The target is a DUF2218 domain-containing protein from Alphaproteobacteria.

Target sequence: MAEPVSTTVTIATEHGSRYLQQLAKHWAHKFATEFDPTHASIVNDEGKGVELDASASQLSIRAFAADAETLAPWRQVVEDHIARFAFREELTFDWTA

Starting nanobody, numbered sequentially along the chain: QVQLVESGGGSVQAGGSLRLSCAASGQTYDLPFMGWFRQAPGKEREGVAALSDFNDGPYYADSVKGRFTVSLDNAKNTVYLQMNSLKPEDTALYYCAANTVGGRVRELSLDYTYWGQGTQVTVSA

Backbone model:
Amino acid sequence: MAEPVSTTVTIATEHGSRYLQQLAKHWAHKFATEFDPTHASIVNDEGKGVELDASASQLSIRAFAADAETLAPWRQVVEDHIARFAFREELTFDWTA
Amino acid sequence: QVQLVESGGGSVQAGGSLRLSCAASGQTYDLPFMGWFRQAPGKEREGVAALSDFNDGPYYADSVKGRFTVSLDNAKNTVYLQMNSLKPEDTALYYCAANTVGGRVRELSLDYTYWGQGTQVTVSA
Repeated sequence: MAEPVSTTVTIATEHGSRYLQQLAKHWAHKFATEFDPTHASIVNDEGKGVELDASASQLSIRAFAADAETLAPWRQVVEDHIARFAFREELTFDWTA
Repeated sequence: QVQLVESGGGSVQAGGSLRLSCAASGQTYDLPFMGWFRQAPGKEREGVAALSDFNDGPYYADSVKGRFTVSLDNAKNTVYLQMNSLKPEDTALYYCAANTVGGRVRELSLDYTYWGQGTQVTVSA
């Protein structure tokens, strides 16, 4: 059985809780979503998804998909949405391989 | 992979109403910006109305303000254009367009990434 693939990033920000909640609400009609102020789980029935965890100073993001070909464009979609919510600051996304 | 399909066009007398629909399919989780454009015979394509599910807008061309309403049904991946008090000047081929978050967001500019084939609206005097 093939294992899903993932990539992660941890971003320095004081607004991670706001961003993760905005993302989960934004995709509630497209994905299965669950969230609270510190954690969001967003996943579809194809194994494509993202998990987010916020602290006072960081937002950790794990994007995952069934394979690497699917993961690469999906990760970029996740990044673009978070950057869109973060209109008042510049974020640097240094994703792991 | 993304497809946009317009419907609801037709012929109507001046003062009448029509409602256009644009159904999106494909990677709809990354199509937050949608809009309506039109092209009359002998004229350049122009923006009519646009909005997003980021709660930006809506934006309207001055020529349609107060008469047209754009709306989005996120659950159905469908954008609508309610056109009231139609005038012969509204006669045009109406296009639906969509943009990704990574694309440039230009309200009523023509730099949208995905386009439908258009639906004809004809308003007779």

All structures and binding effects here are predictions from modelled interfaces, not measurements.

The first step is D53L/F54L, and the model predicts impaired binding. Both positions lie in the binder's CDR2, where Asp53 only grazes target His26, while Phe54 packs against target His26, Arg84 and Phe85. Leucine keeps position 54 hydrophobic but lacks the flat ring that suits such aromatic and cationic neighbours. The variant cannot be placed reliably, and neither mutation can be blamed alone. The starting design remains the running best.

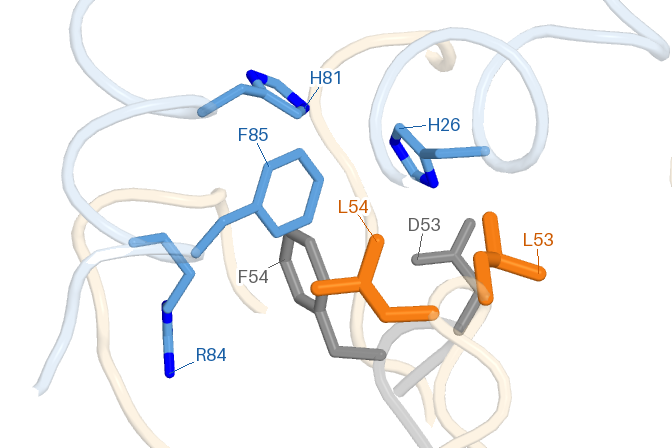
D53L/F54L near target His26, His81, Arg84 and Phe85, with old side chains in gray, new ones in orange and target residues in blue. Each close-up shows one of several predicted models, with close polar atoms joined by dashes; a bond that most other predictions lack is treated as absent in the text.

The T28W mutation compromises predicted affinity. Binder Thr28, in CDR1, makes only glancing contact with target Lys30. It adjoins binder Tyr29, which packs against target Trp27, Lys30, Phe31, Trp74 and Val77 and hydrogen-bonds to target Lys48. A bulky indole might disturb this arrangement, though the variant's pose is too uncertain to tell.

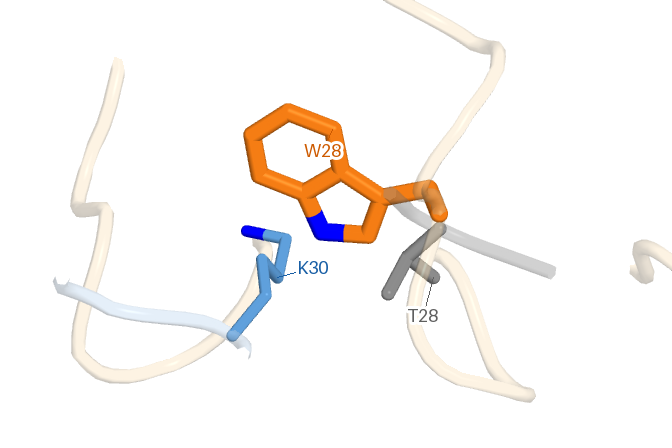
T28W beside target Lys30, with the variant laid onto the earlier design's pose.

With P32F, binding drops, per the model. Binder Pro32, also in CDR1, just brushes target His26. Phenylalanine offers more surface for packing but removes proline's restraint on the backbone. No dependable pose emerges to show what the new ring does, and the mutation is set aside.

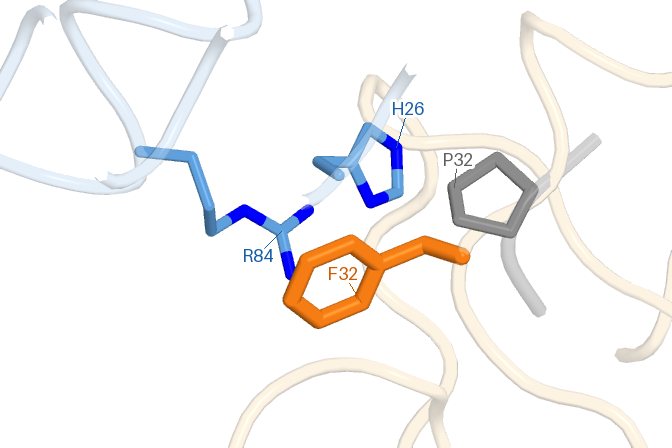
P32F with target His26 and Arg84.

F54R/G102I makes for a much worse predicted binder. Arginine replaces the ring at binder position 54 with a positive charge, which may be repelled by target Arg84. Isoleucine adds a branched side chain in CDR3, where binder Gly102 lightly touches target Asp80. Either could be harmful, and the new contacts are unresolved.

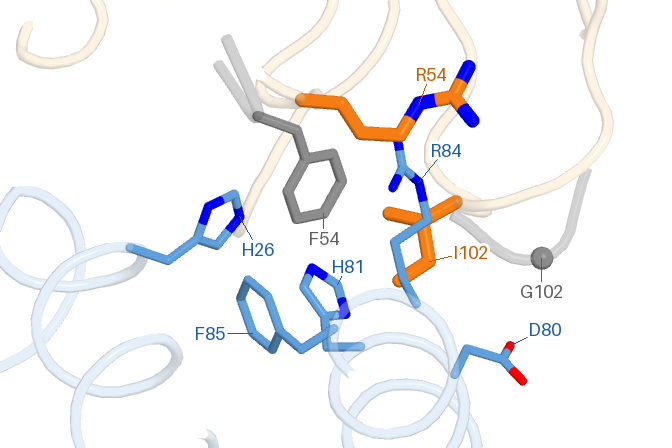
F54R/G102I, laid onto the earlier design's pose, with target His26, Asp80, His81, Arg84 and Phe85.

For F54Y, the model reports weaker binding. Tyrosine retains the binder's ring and adds only a hydroxyl, yet the variant finds no convincing placement. One inference is that the site formed by target His26, Arg84 and Phe85 fits phenylalanine closely, with little allowance for a polar tip. The starting design is still the running best.

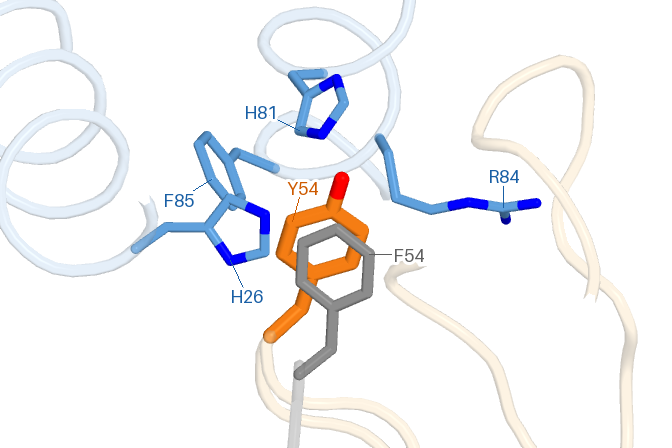
F54Y among target His26, His81, Arg84 and Phe85.

The P32F/D53L pair greatly boosts predicted affinity. Where binder Pro32 skimmed target His26, Phe32 now packs against target Arg84, whose long side chain and flat, charged tip suit an aromatic partner. Binder Leu53 touches target His26 as lightly as the aspartate did. The gain comes despite the loss of a salt bridge between binder Asp56 and target Arg84.

Since P32F alone was unfavourable, its effect appears to depend on position 53, perhaps because leucine is a better neighbour for the ring than a charged aspartate. D53L has not been tested alone, so the credit belongs to the pair. Both are carried forward in the new running best.

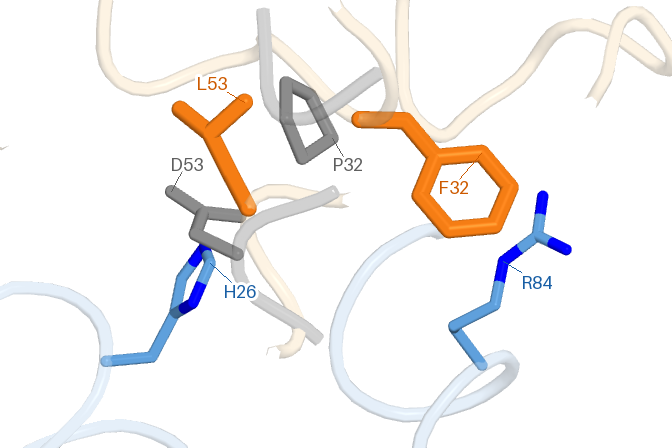
P32F/D53L with target His26 and Arg84.

When F54L is made on this background, modelled binding falls sharply. The binder gives up the ring that lay against target His26, Arg84 and Phe85, and no reliable pose results. This step isolates the mutation, and it suggests that hydrophobicity without phenylalanine's shape is not enough.

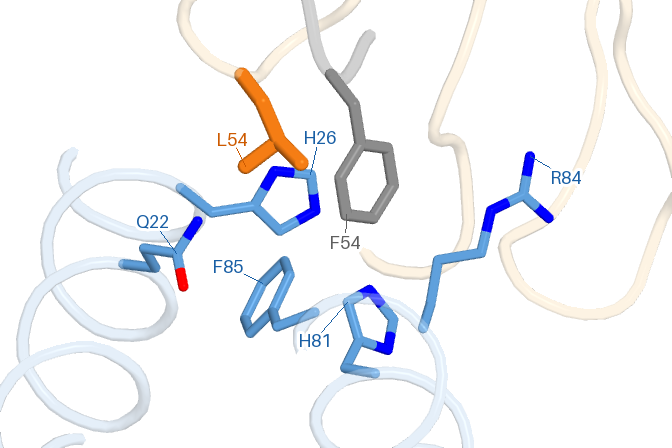
F54L with target Gln22, His26, His81, Arg84 and Phe85.

S52D/F54L is predicted to give a far poorer binder. In CDR2, binder Ser52 has no steady target contact, whereas Asp52 forms a salt bridge with target Arg84. Binder Leu54 keeps the ring's three partners and adds target His81, while binder Tyr29 loses its packing on target Lys30. The new contacts look attractive, but they do not rescue a design carrying F54L. The running best stays P32F/D53L.

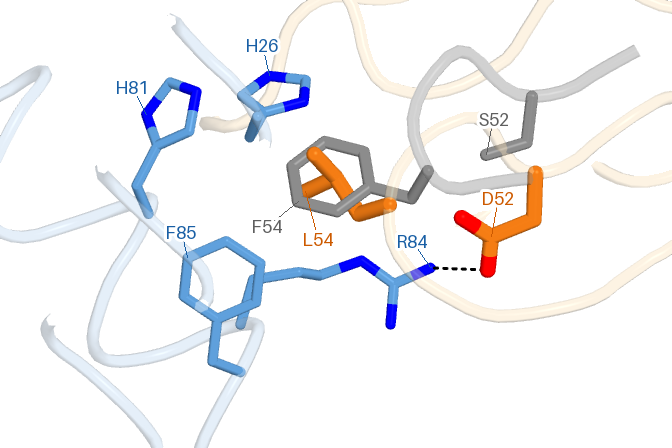
S52D/F54L with target His26, His81, Arg84 and Phe85.

The prediction for F33Y/G102S is severely impaired binding. Binder Phe33, in CDR1, has no lasting contact with the target, and binder Gly102 only skirts target Asp80. Each mutation adds a hydroxyl, and serine also narrows the backbone shapes open to CDR3. Without a trustworthy pose, the cause remains unclear.

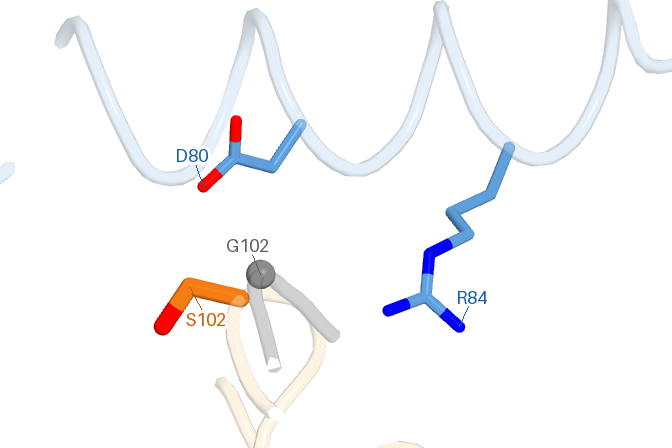
G102S near target Asp80 and Arg84.

S52D/G103K heavily compromises computed affinity. The pair puts a negative charge at binder position 52, previously without a steady contact, and a positive one in CDR3, where binder Gly103 grazes target Arg84. The model cannot settle on a placement, so contacts do not explain the loss. Neither mutation is kept.

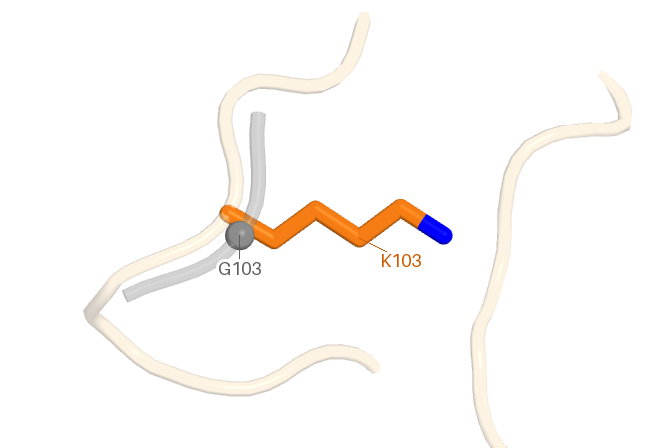
The G103K site in the S52D/G103K variant.

With G103K alone, binding rises, per the model. Binder Lys103 touches target Arg84 just as lightly as the glycine did, so no new contact accounts for the gain. Replacing a flexible glycine may steady CDR3. The comparison also points to Asp52, alone or in combination with the lysine, as the liability in the previous step. G103K joins P32F/D53L in the running best.

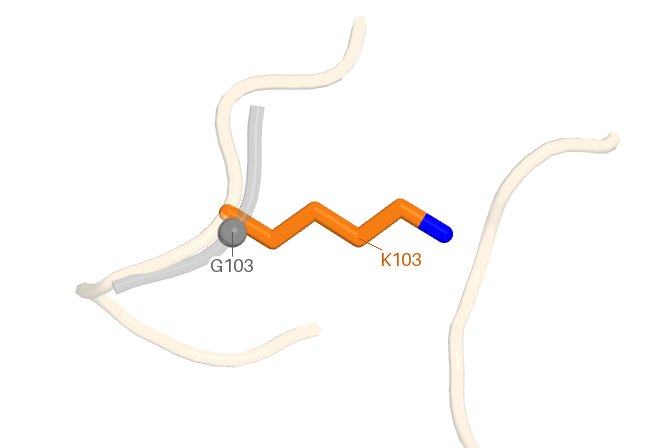
The G103K site on the binder.

S52D/L110R yields a much weaker binder in the model. Neither binder Ser52 nor Leu110, in CDR3, holds a steady contact with the target, and the variant's position is uncertain. Charges here could upset the binder's own loop packing. All three variants containing S52D fare badly, although each carries a second mutation.

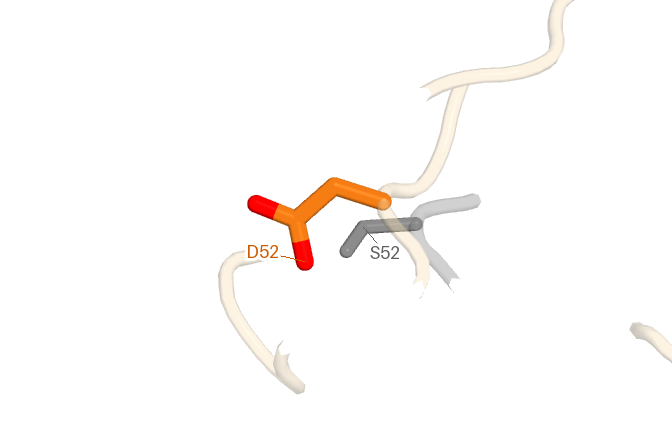
The S52D site on the binder.

Model output for F54L, now alongside Lys103, shows greatly reduced binding. The binder again loses its ring against target His26, Arg84 and Phe85, and no clear pose is found. The change in CDR3 does not appear to relax the need for Phe54.

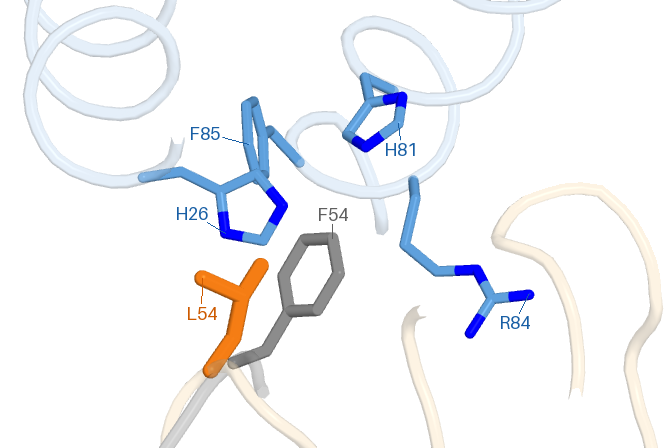
F54L beside target His26, His81, Arg84 and Phe85.

The D30S mutation sharply lowers predicted affinity. Binder Asp30, in CDR1, packs on target Val77, whereas the shorter serine merely brushes target His81. Its neighbour, binder Tyr29, loses packing on target Lys48. Binder Lys103 gains a backbone hydrogen bond to target Arg84 and binder Arg104 packs on the same residue, but these do not compensate. Aspartate's size or charge may help keep CDR1 seated, and it is retained.

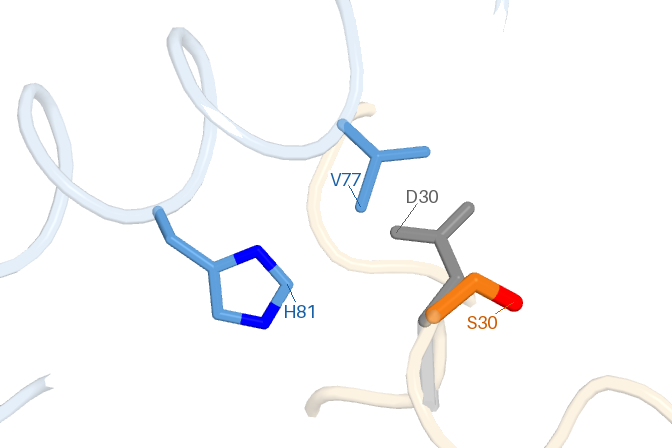
D30S with target Val77 and His81.

Under F33Y/F54L, modelled binding drops steeply. Binder Tyr33 makes a faint contact with target Arg84 where Phe33 had no steady one. Binder Leu54 keeps target His26 and Phe85 but no longer packs on target Arg84, which binder Arg104 now contacts. F54L is costly by itself, so this step says little about F33Y.

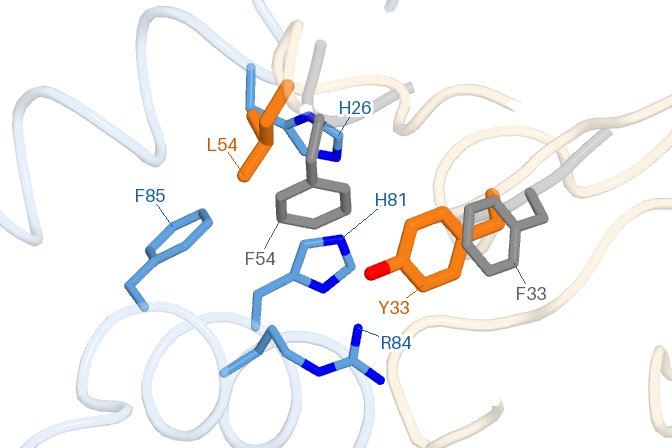
F33Y/F54L with target His26, His81, Arg84 and Phe85.

R106L makes for a far worse binder, according to the model. This CDR3 position has no steady target contact as either arginine or leucine, so the interface offers no direct explanation. The arginine may support the loop's shape, and it stays in place.

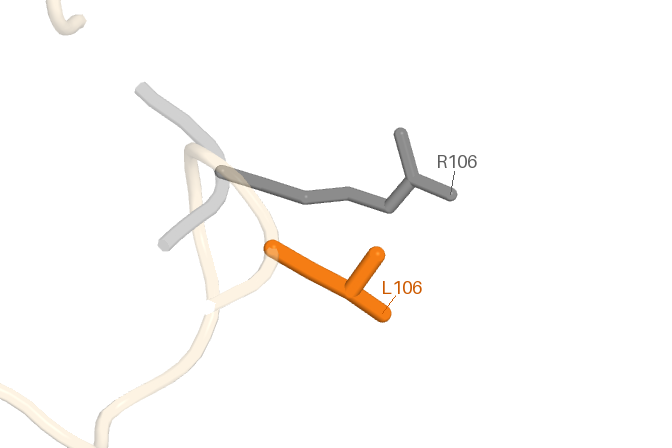
The R106L site on the binder.

The best design overall is P32F/D53L/G103K. It is predicted to bind far better than the starting nanobody, with moderate confidence in the modelled interface.

Its sequence is: QVQLVESGGGSVQAGGSLRLSCAASGQTYDLFFMGWFRQAPGKEREGVAALSLFNDGPYYADSVKGRFTVSLDNAKNTVYLQMNSLKPEDTALYYCAANTVGKRVRELSLDYTYWGQGTQVTVSA

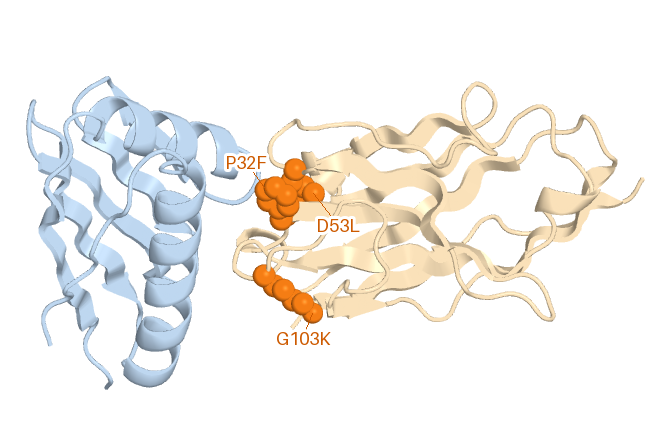
The final complex, with the target in pale blue, the binder in pale orange and side chains that differ from the start as orange spheres.

For this target, the predictions favour a binder built around aromatic side chains. Binder Tyr29, which is never mutated, packs among target Trp27, Lys30, Phe31, Lys48, Trp74 and Val77, and makes hydrogen bonds to target Trp27, Lys48 and His81. Beside it, binder Asp30 rests on target Val77 and is preferred to serine. Binder position 54 calls for phenylalanine against target His26, Arg84 and Phe85. Binder Phe32 adds a second ring on target Arg84, favoured when paired with binder Leu53, which has a backbone hydrogen bond to target His26 in the final model.

Around these rings, the binder's framework residues Asn74 and Asn77 supply hydrogen bonds to target Lys30. Binder Val101 packs on target Asp80 and His81 and makes a backbone hydrogen bond to target Arg84. Lysine is preferred to glycine at binder position 103, probably for an indirect reason, while binder Arg104 lies close to the like charge of target Arg84, a possible weak point.

The predictions argue against replacing binder Phe54, even with leucine or tyrosine, and against tryptophan at position 28 or leucine at 106. Aspartate at 52, tyrosine at 33, arginine at 110 and substitutions of Gly102 appear only in unfavourable pairs, so the case against each is weaker. At target Arg84, designs with well-fitted aromatic packing are favoured, and a salt bridge is no guarantee of better predicted binding.